The starting design is an 82-residue helical minibinder that finds no well-defined position on its target, an AlpA family phage regulatory protein from a species of Aliiglaciecola. All structures and binding changes described here are computed, and none has been checked by measurement.

Target sequence: MNVHLNQHETKVNFMERQIKIIKLCDVMSLSNLSKTCIYRRVQNQLMPPPFSLGGRAVGYYEHEIKGVLSAMAAGYSDKEIKSLVVSLIEKRKQAADAFVSSIAA

Starting binder sequence: HMSIEELVRRLRELIEEGRRALREGDPEVERLNDEVIDVIFRIIAKTAVEPVSKELAEEFKRLLEEATRLAERVEEARRRNQ

The two are predicted to dock like this:
């Protein structure tokens, strides 16, 4: 694991923290999946869920969508993809609620 | 602006309309199924930032199961029409 981290970290550094929020139509375009297929995947924890952009608008993190699509292309099982999606959701919560977490602790 | 409770009521109505449309062979079933999915995504996004009662959460969970079954039946009907 640690021997390979330098190559992995290098790839992450090149793709450095591009926080890009995309809409459902962009998810459909990136994946070539129908709206119904994306809905079923979100319901089965096989795709990251949308989050609020304020008001009625919803969005997705592009890096999360691309990460799941890459795992699918690499032949990850549904169980492995569900684990990835759960981890992504937890990371959202930790980053967004850091202040709240410090108060609660 | 619609509350989570209002969105859940809308979702229930849309699913029932979709079931009727499916039974009657009404082509509106495709649009209704699309709208069901759109409302579901709005509810999911709102529940991430607003509290929801246990009762409302359980109703939403039940409706998600119903919406999934509707989507399956719509896809089956579409395949029969080739």
């Amino acid at each position: 694991m640690n021997v390979h981290l330098n190559q992995h970290e290098t790839k992450v550094n090149f793709m450095e923290r591009q926080i890009k929020i995309i809409k459902l139509c962009d998810v459909m375009s990136l994946s070539n999946l129908s709206k119904t297929c994306i809905y079923r995947r979100v319901q089965n924890q096989l795709m990251p869920p949308p989050f609020s952009l304020g008001g009625r608008a919803v969005g997705y993190y592009e890096h999360e969508i691309k990460g799941v699509l890459s795992a699918m292309a690499a032949g990850y099982s549904d169980k492995e993809i569900k684990s990835l999606v759960v981890s992504l959701i937890e990371k959202r919560k930790q980053a967004a609620d850091a202040f709240v977490s410090s108060i609660a602790a | 602006h619609m509350s989570i409770e209002e969105l859940v009521r809308r979702l229930r109505e849309l699913i029932e309309e979709g079931r009727r449309a499916l039974r009657e062979g009404d082509p509106e079933v495709e649009r209704l199924n699309d709208e069901v999915i759109d409302v579901i995504f709005r509810i999911i996004a709102k529940t991430a930032v607003e509290p929801v009662s246990k009762e409302l959460a359980e109703e939403f969970k039940r409706l998600l199961e119903e919406a999934t079954r509707l989507a399956e039946r719509v896809e089956e009907a579409r395949r029969r029409n080739q």

Each variant is built on, and compared with, the best design so far, called the working design. Replacements always refer to the binder.

Following I40M and I44Y in helix 2, the target is predicted to be bound less well than by the working design. Two branched hydrophobic side chains give way to a flexible methionine and a large aromatic ring. Neither design has a reliable pose, so no particular contact accounts for the decline.

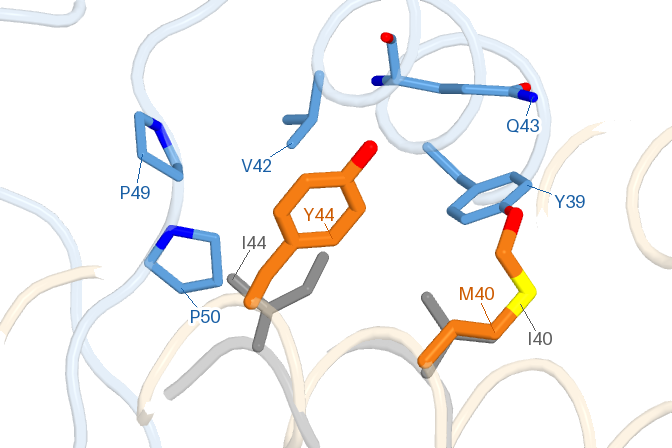
Replacements I40M and I44Y near target Y39, V42, Q43 and P50, with old side chains in gray, new ones in orange and target residues in blue. Here and below, any dashes link polar atoms that lie close in one sampled model; the description keeps to bonds found in a majority of the models.

R42E with A45W, also in helix 2, seems to diminish the modelled affinity. The pair reverses a charge and puts the bulkiest side chain where there was only a methyl group. The binder remains unsettled, and the effects of charge and size cannot be separated.

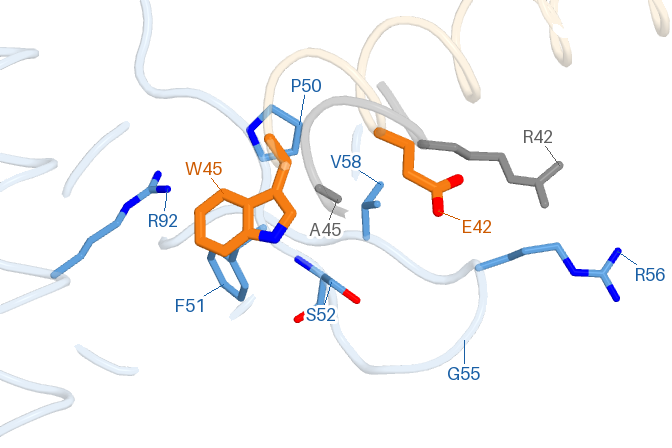
R42E and A45W with target P50, F51, S52, R56 and V58.

A45M in helix 2 and T68I in helix 3 probably leave the binder holding the target less tightly, according to the prediction. Both add hydrophobic surface, and the second removes a hydroxyl, without giving the binder a definite place on the target.

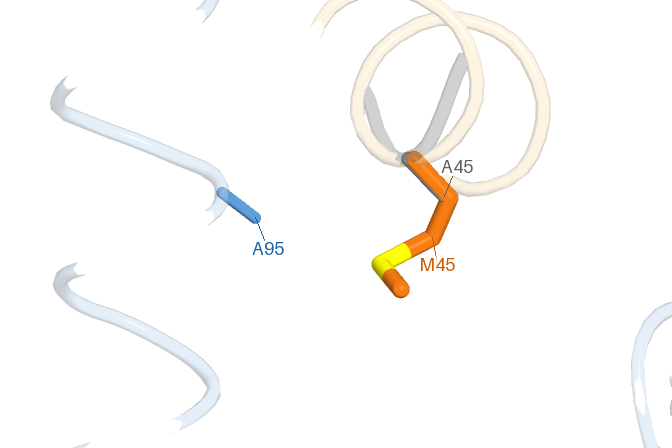
A45M beside target A95, with the old binder superimposed on the new pose.

If the binder takes on A67G in helix 3, its engagement with the target is expected to be impaired. Glycine tends to destabilize helices, which may contribute, although there is no dependable interface against which to check this.

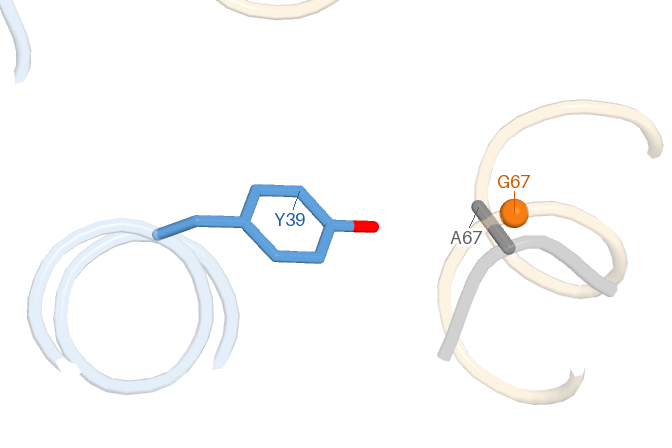
A67G shown with target Y39.

The complex bearing A45G and A71P is predicted to be looser than that of the working design. Glycine adds flexibility to helix 2, while proline removes a backbone hydrogen-bond donor from helix 3. With the placement still uncertain, weakened helices are only a plausible explanation.

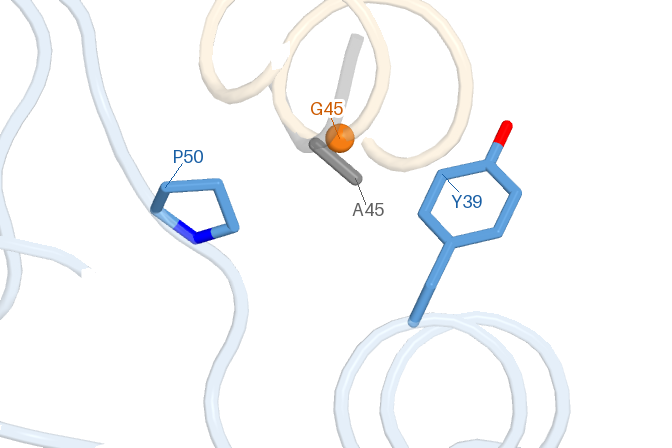
A45G near target Y39 and P50, with the old binder overlaid on the new pose.

The calculations indicate that R42F with A45E disfavors complex formation. Helix 2 exchanges a positive side chain for an aromatic one and gains a carboxylate about a turn away. No trustworthy contacts emerge to explain the result.

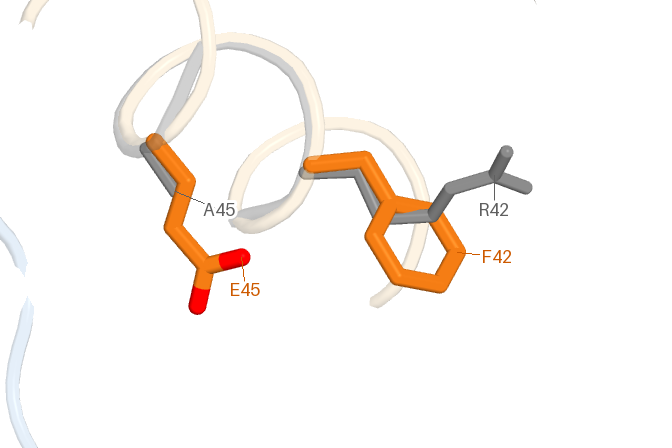
R42F and A45E, with the old binder overlaid on the new pose and no target residue near enough to draw.

With D38Y in helix 2 and T68F in helix 3, the target is expected to be bound less well. Two small polar residues become aromatic. Such rings can anchor an interface when they meet a complementary surface, but no clear arrangement appears here.

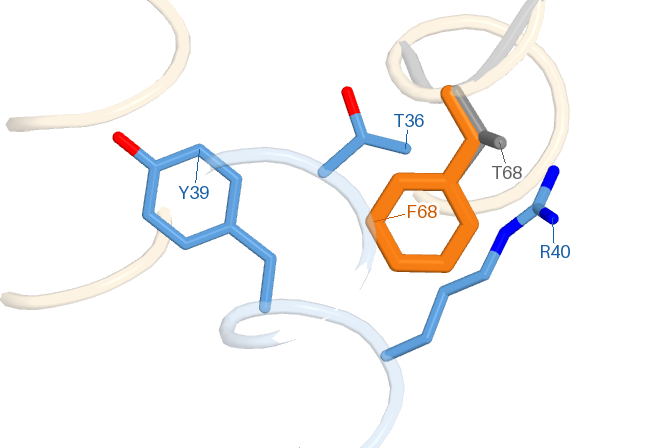
T68F near target T36, Y39 and R40, with the old binder superimposed on the new pose.

I44R and A45V appear to lower the computed affinity. These neighbors in helix 2 acquire a positive charge and a branched side chain, respectively. How the binder sits is still unresolved, and so is the cause of the loss.

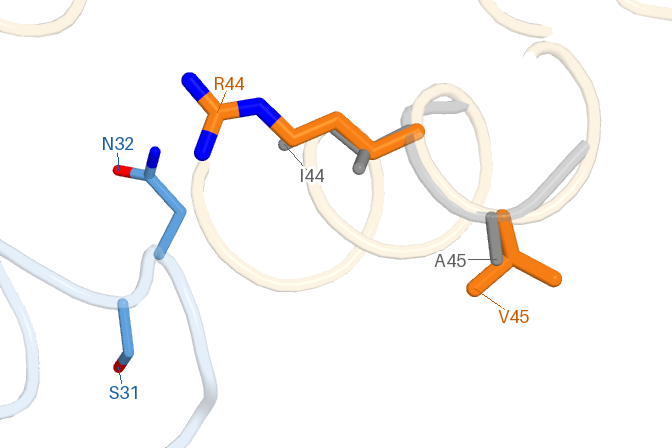
I44R and A45V near target S31 and N32, with the old binder superimposed on the new pose.

D38F alone is predicted to leave the binder gripping the target less tightly. This isolates the exchange of a helix 2 carboxylate for a hydrophobic ring, though without a settled pose it is unclear whether lost charge or added bulk matters more. The starting sequence remains the working design.

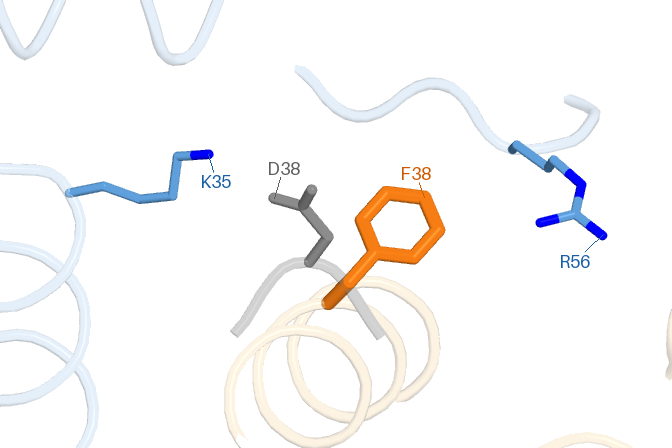
D38F with target K35 and R56.

If the binder takes on A48Q in helix 2 and E72D in helix 3, its predicted engagement with the target is greatly enhanced. It now adopts a well-defined pose, in which Q48 hydrogen-bonds to the backbone of target P50, in a loop, and D72 forms a salt bridge with target R40, on a helix. Glutamine supplies reach and an amide that alanine lacks, while aspartate holds the same charge as glutamate on a shorter tether. Two separate polar anchors may be what fixes the orientation, but neither replacement can be credited alone. Both enter the working design.

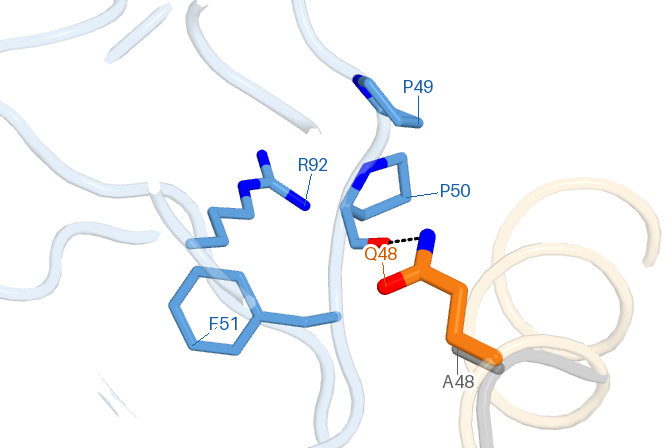
A48Q with target P49, P50, F51 and R92.

The complex formed by the binder bearing D34V and L64Y is computed to be far looser than that of the working design. Before the change, binder D34 rests against target K35 and pairs with its charge, and binder L64 makes a backbone hydrogen bond to target Y39. Afterwards the binder can no longer be placed reliably. Valine cannot form the salt bridge, and a tyrosine ring may crowd the target helix, so either replacement could be responsible.

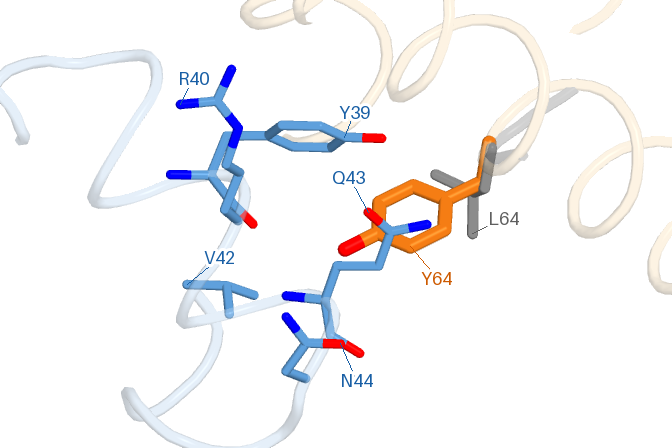
L64Y near target Y39, R40, V42 and Q43, with the variant superimposed on the earlier design's pose.

The calculations indicate that T68V strongly disfavors complex formation. In the working design, T68 hydrogen-bonds to target Y39 and Q43, whereas the variant loses its defined pose. Valine has nearly the shape of threonine but carries a methyl group in place of the hydroxyl. This single replacement therefore suggests that hydrogen bonding is what the position contributes, and that filling the space is not enough. T68 stays.

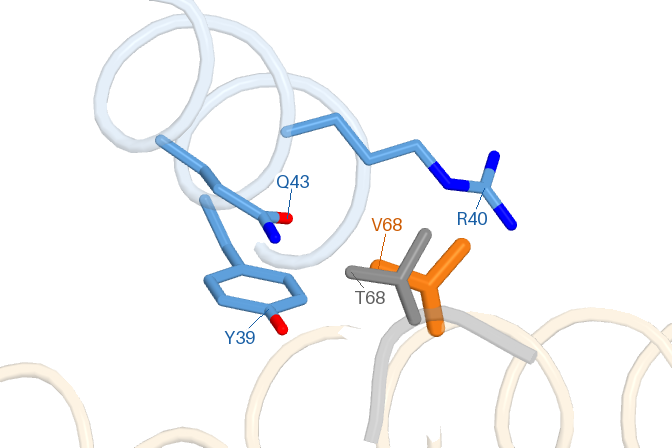
T68V with target Y39, R40 and Q43.

Following A45K, the target is predicted to be bound far less well. Binder A45 fits against F51, S52 and V58 in the target's strands, and with lysine there the pose becomes uncertain. A long, charged side chain probably cannot be accommodated where helix 2 approaches so closely. The earlier variants with tryptophan, methionine, glycine, glutamate or valine here are consistent with a preference for alanine, although each carried a second replacement and lacked a reliable pose.

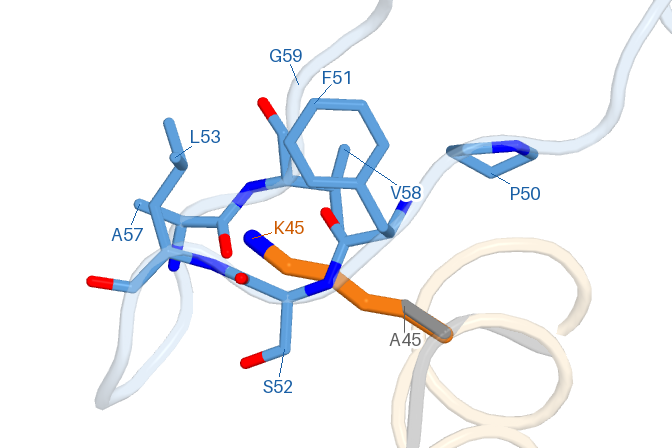
A45K near target P50, F51, S52 and V58, with the variant overlaid on the earlier design's pose.

R42E on its own seems to enhance the modelled affinity greatly. Binder R42 lies against target R56, bringing two positive charges together. Glutamate keeps that packing and turns the likely repulsion into a salt bridge, and binder M2 also comes into contact with target R56. The same replacement was part of an unfavorable variant earlier, where the accompanying A45W or the absence of Q48 and D72 may have hidden its benefit. R42E is carried forward.

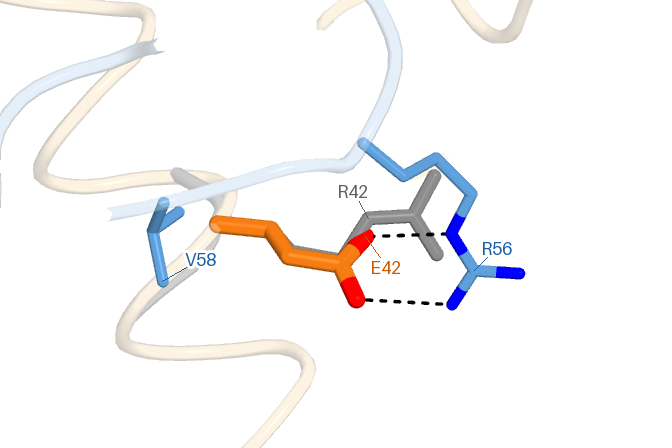
R42E with target R56 and V58.

L64Q and A71I, both in helix 3, are expected to leave the binder holding the target more tightly. Position 64 retains its backbone hydrogen bond to target Y39, and where leucine simply leans on target Q43, glutamine hydrogen-bonds to it. Binder A71 only grazes target T36 and R40, while the larger isoleucine packs against target Y39. These gains apparently outweigh the loss of packing between binder I37 and target T36, and between binder F41 and target I38. The share of each replacement is unknown, and both join the working design.

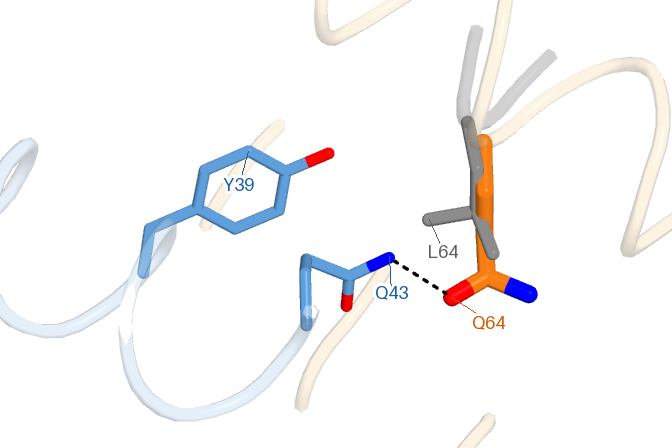
L64Q with target Y39 and Q43.

If the binder takes on H1S and I44Q, its computed engagement with the target is roughly preserved. At the binder's N terminus, serine settles against target G55, which histidine hardly reaches. In helix 2, I44 has only marginal contact with target V42, Q43, P49 and P50, and glutamine gains a hydrogen bond to Q43. However, the backbone hydrogen bond from binder Q64 to target Y39 disappears. The gains and the loss may cancel, and the pair is not retained.

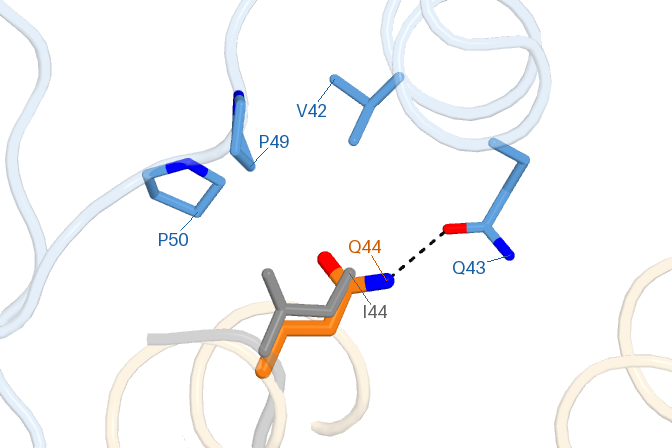
I44Q with target V42, Q43, P49 and P50.

The complex bearing F41L and E42D is predicted to be looser than that of the working design. Binder F41 spans a hydrophobic patch of target L24, Y39, V42 and P50, of which leucine reaches only the last two. Aspartate at 42 keeps the charge but loses both the packing and the salt bridge with target R56, merely brushing target V58. New packing by binder I37 against target T36, and by binder I44 and A45 against target P50, comes with the loss of the hydrogen bonds from binder Q48 to target P50 and from binder Q64 to target Y39. Both new side chains may be too short, although their effects are not separated.

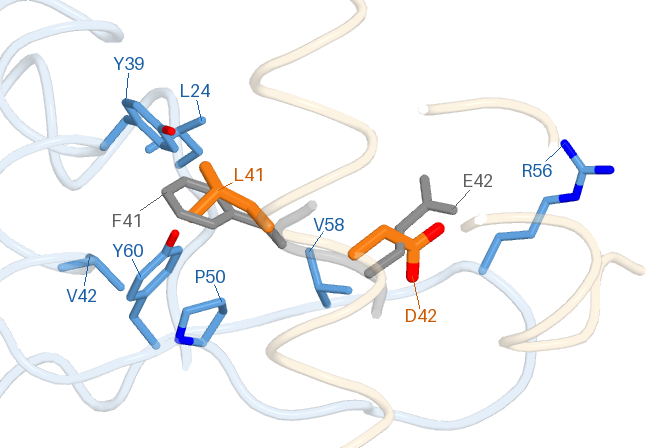
F41L and E42D with target L24, Y39, V42, P50, R56 and V58.

The calculations indicate that D72E with E75Q is about neutral toward complex formation. In the working design, both helix 3 carboxylates form salt bridges with target R40. In the variant, E72 scarcely meets that arginine, Q75 hydrogen-bonds to it, and binder D34 loses its salt bridge with target K35. The contacts do not explain why these losses cost so little, but the result cautions against treating every salt bridge as essential. The working design is unchanged.

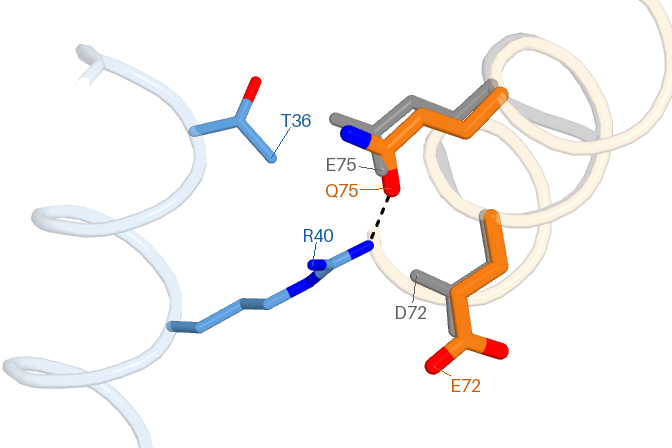
D72E and E75Q with target T36 and R40.

Following F41Y and K46R, the target is expected to be bound far less well. Tyrosine at 41 still meets target L24, Y39 and P50 but no longer V42, while binder I37 gains contact with target T36. Position 46 only skims target G55, whether lysine or arginine. Placing a hydroxyl in a hydrophobic patch could be costly, but the modest contact changes do not fully explain so large a decline, and a contribution from K46R cannot be excluded. Neither is kept.

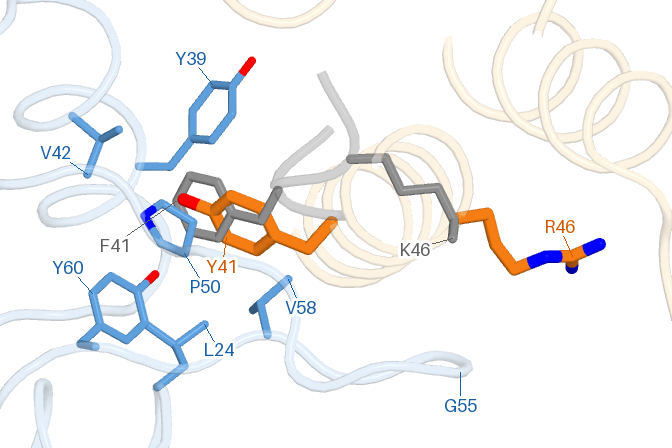
F41Y and K46R with target L24, Y39, V42, P50 and G55.

The best design overall carries R42E, A48Q, L64Q, A71I and E72D. It is predicted to bind far better than the starting design, through a confidently modelled interface.

Final binder sequence: HMSIEELVRRLRELIEEGRRALREGDPEVERLNDEVIDVIFEIIAKTQVEPVSKELAEEFKRLQEEATRLIDRVEEARRRNQ

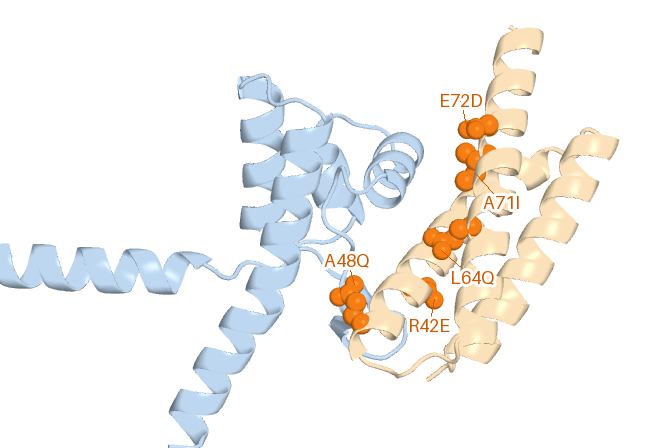
The whole final complex, with the target in pale blue, the binder in pale orange and the side chains that differ from the start as orange spheres.

The predictions favor a binder whose helices 2 and 3 present a hydrophobic center bordered by polar groups. At that center, phenylalanine at binder position 41 covers target L24, Y39, V42 and P50, isoleucines at 37, 40 and 71 gather around target Y39, and alanine at 45 sits close against target F51 and S52. Around it, the favored side chains form hydrogen bonds: threonine at 68 with target Y39, glutamine at 64 with target Q43, and glutamine at 48 with the backbone of target P50. Acidic binder residues meet the target's positive charges, with E42 facing R56, D34 and D38 facing K35, and D72 and E75 facing R40, though this last pair tolerates some change.

The clearest evidence, from single replacements, supports glutamate at 42, alanine at 45 and threonine at 68. The predictions accordingly argue against a positive charge opposite target R56, a long side chain at 45, and removal of the hydroxyl at 68. Less certainly, because the replacements came in pairs, they also disfavor leucine or tyrosine at 41, a shorter acid at 42, and valine at 34 combined with tyrosine at 64.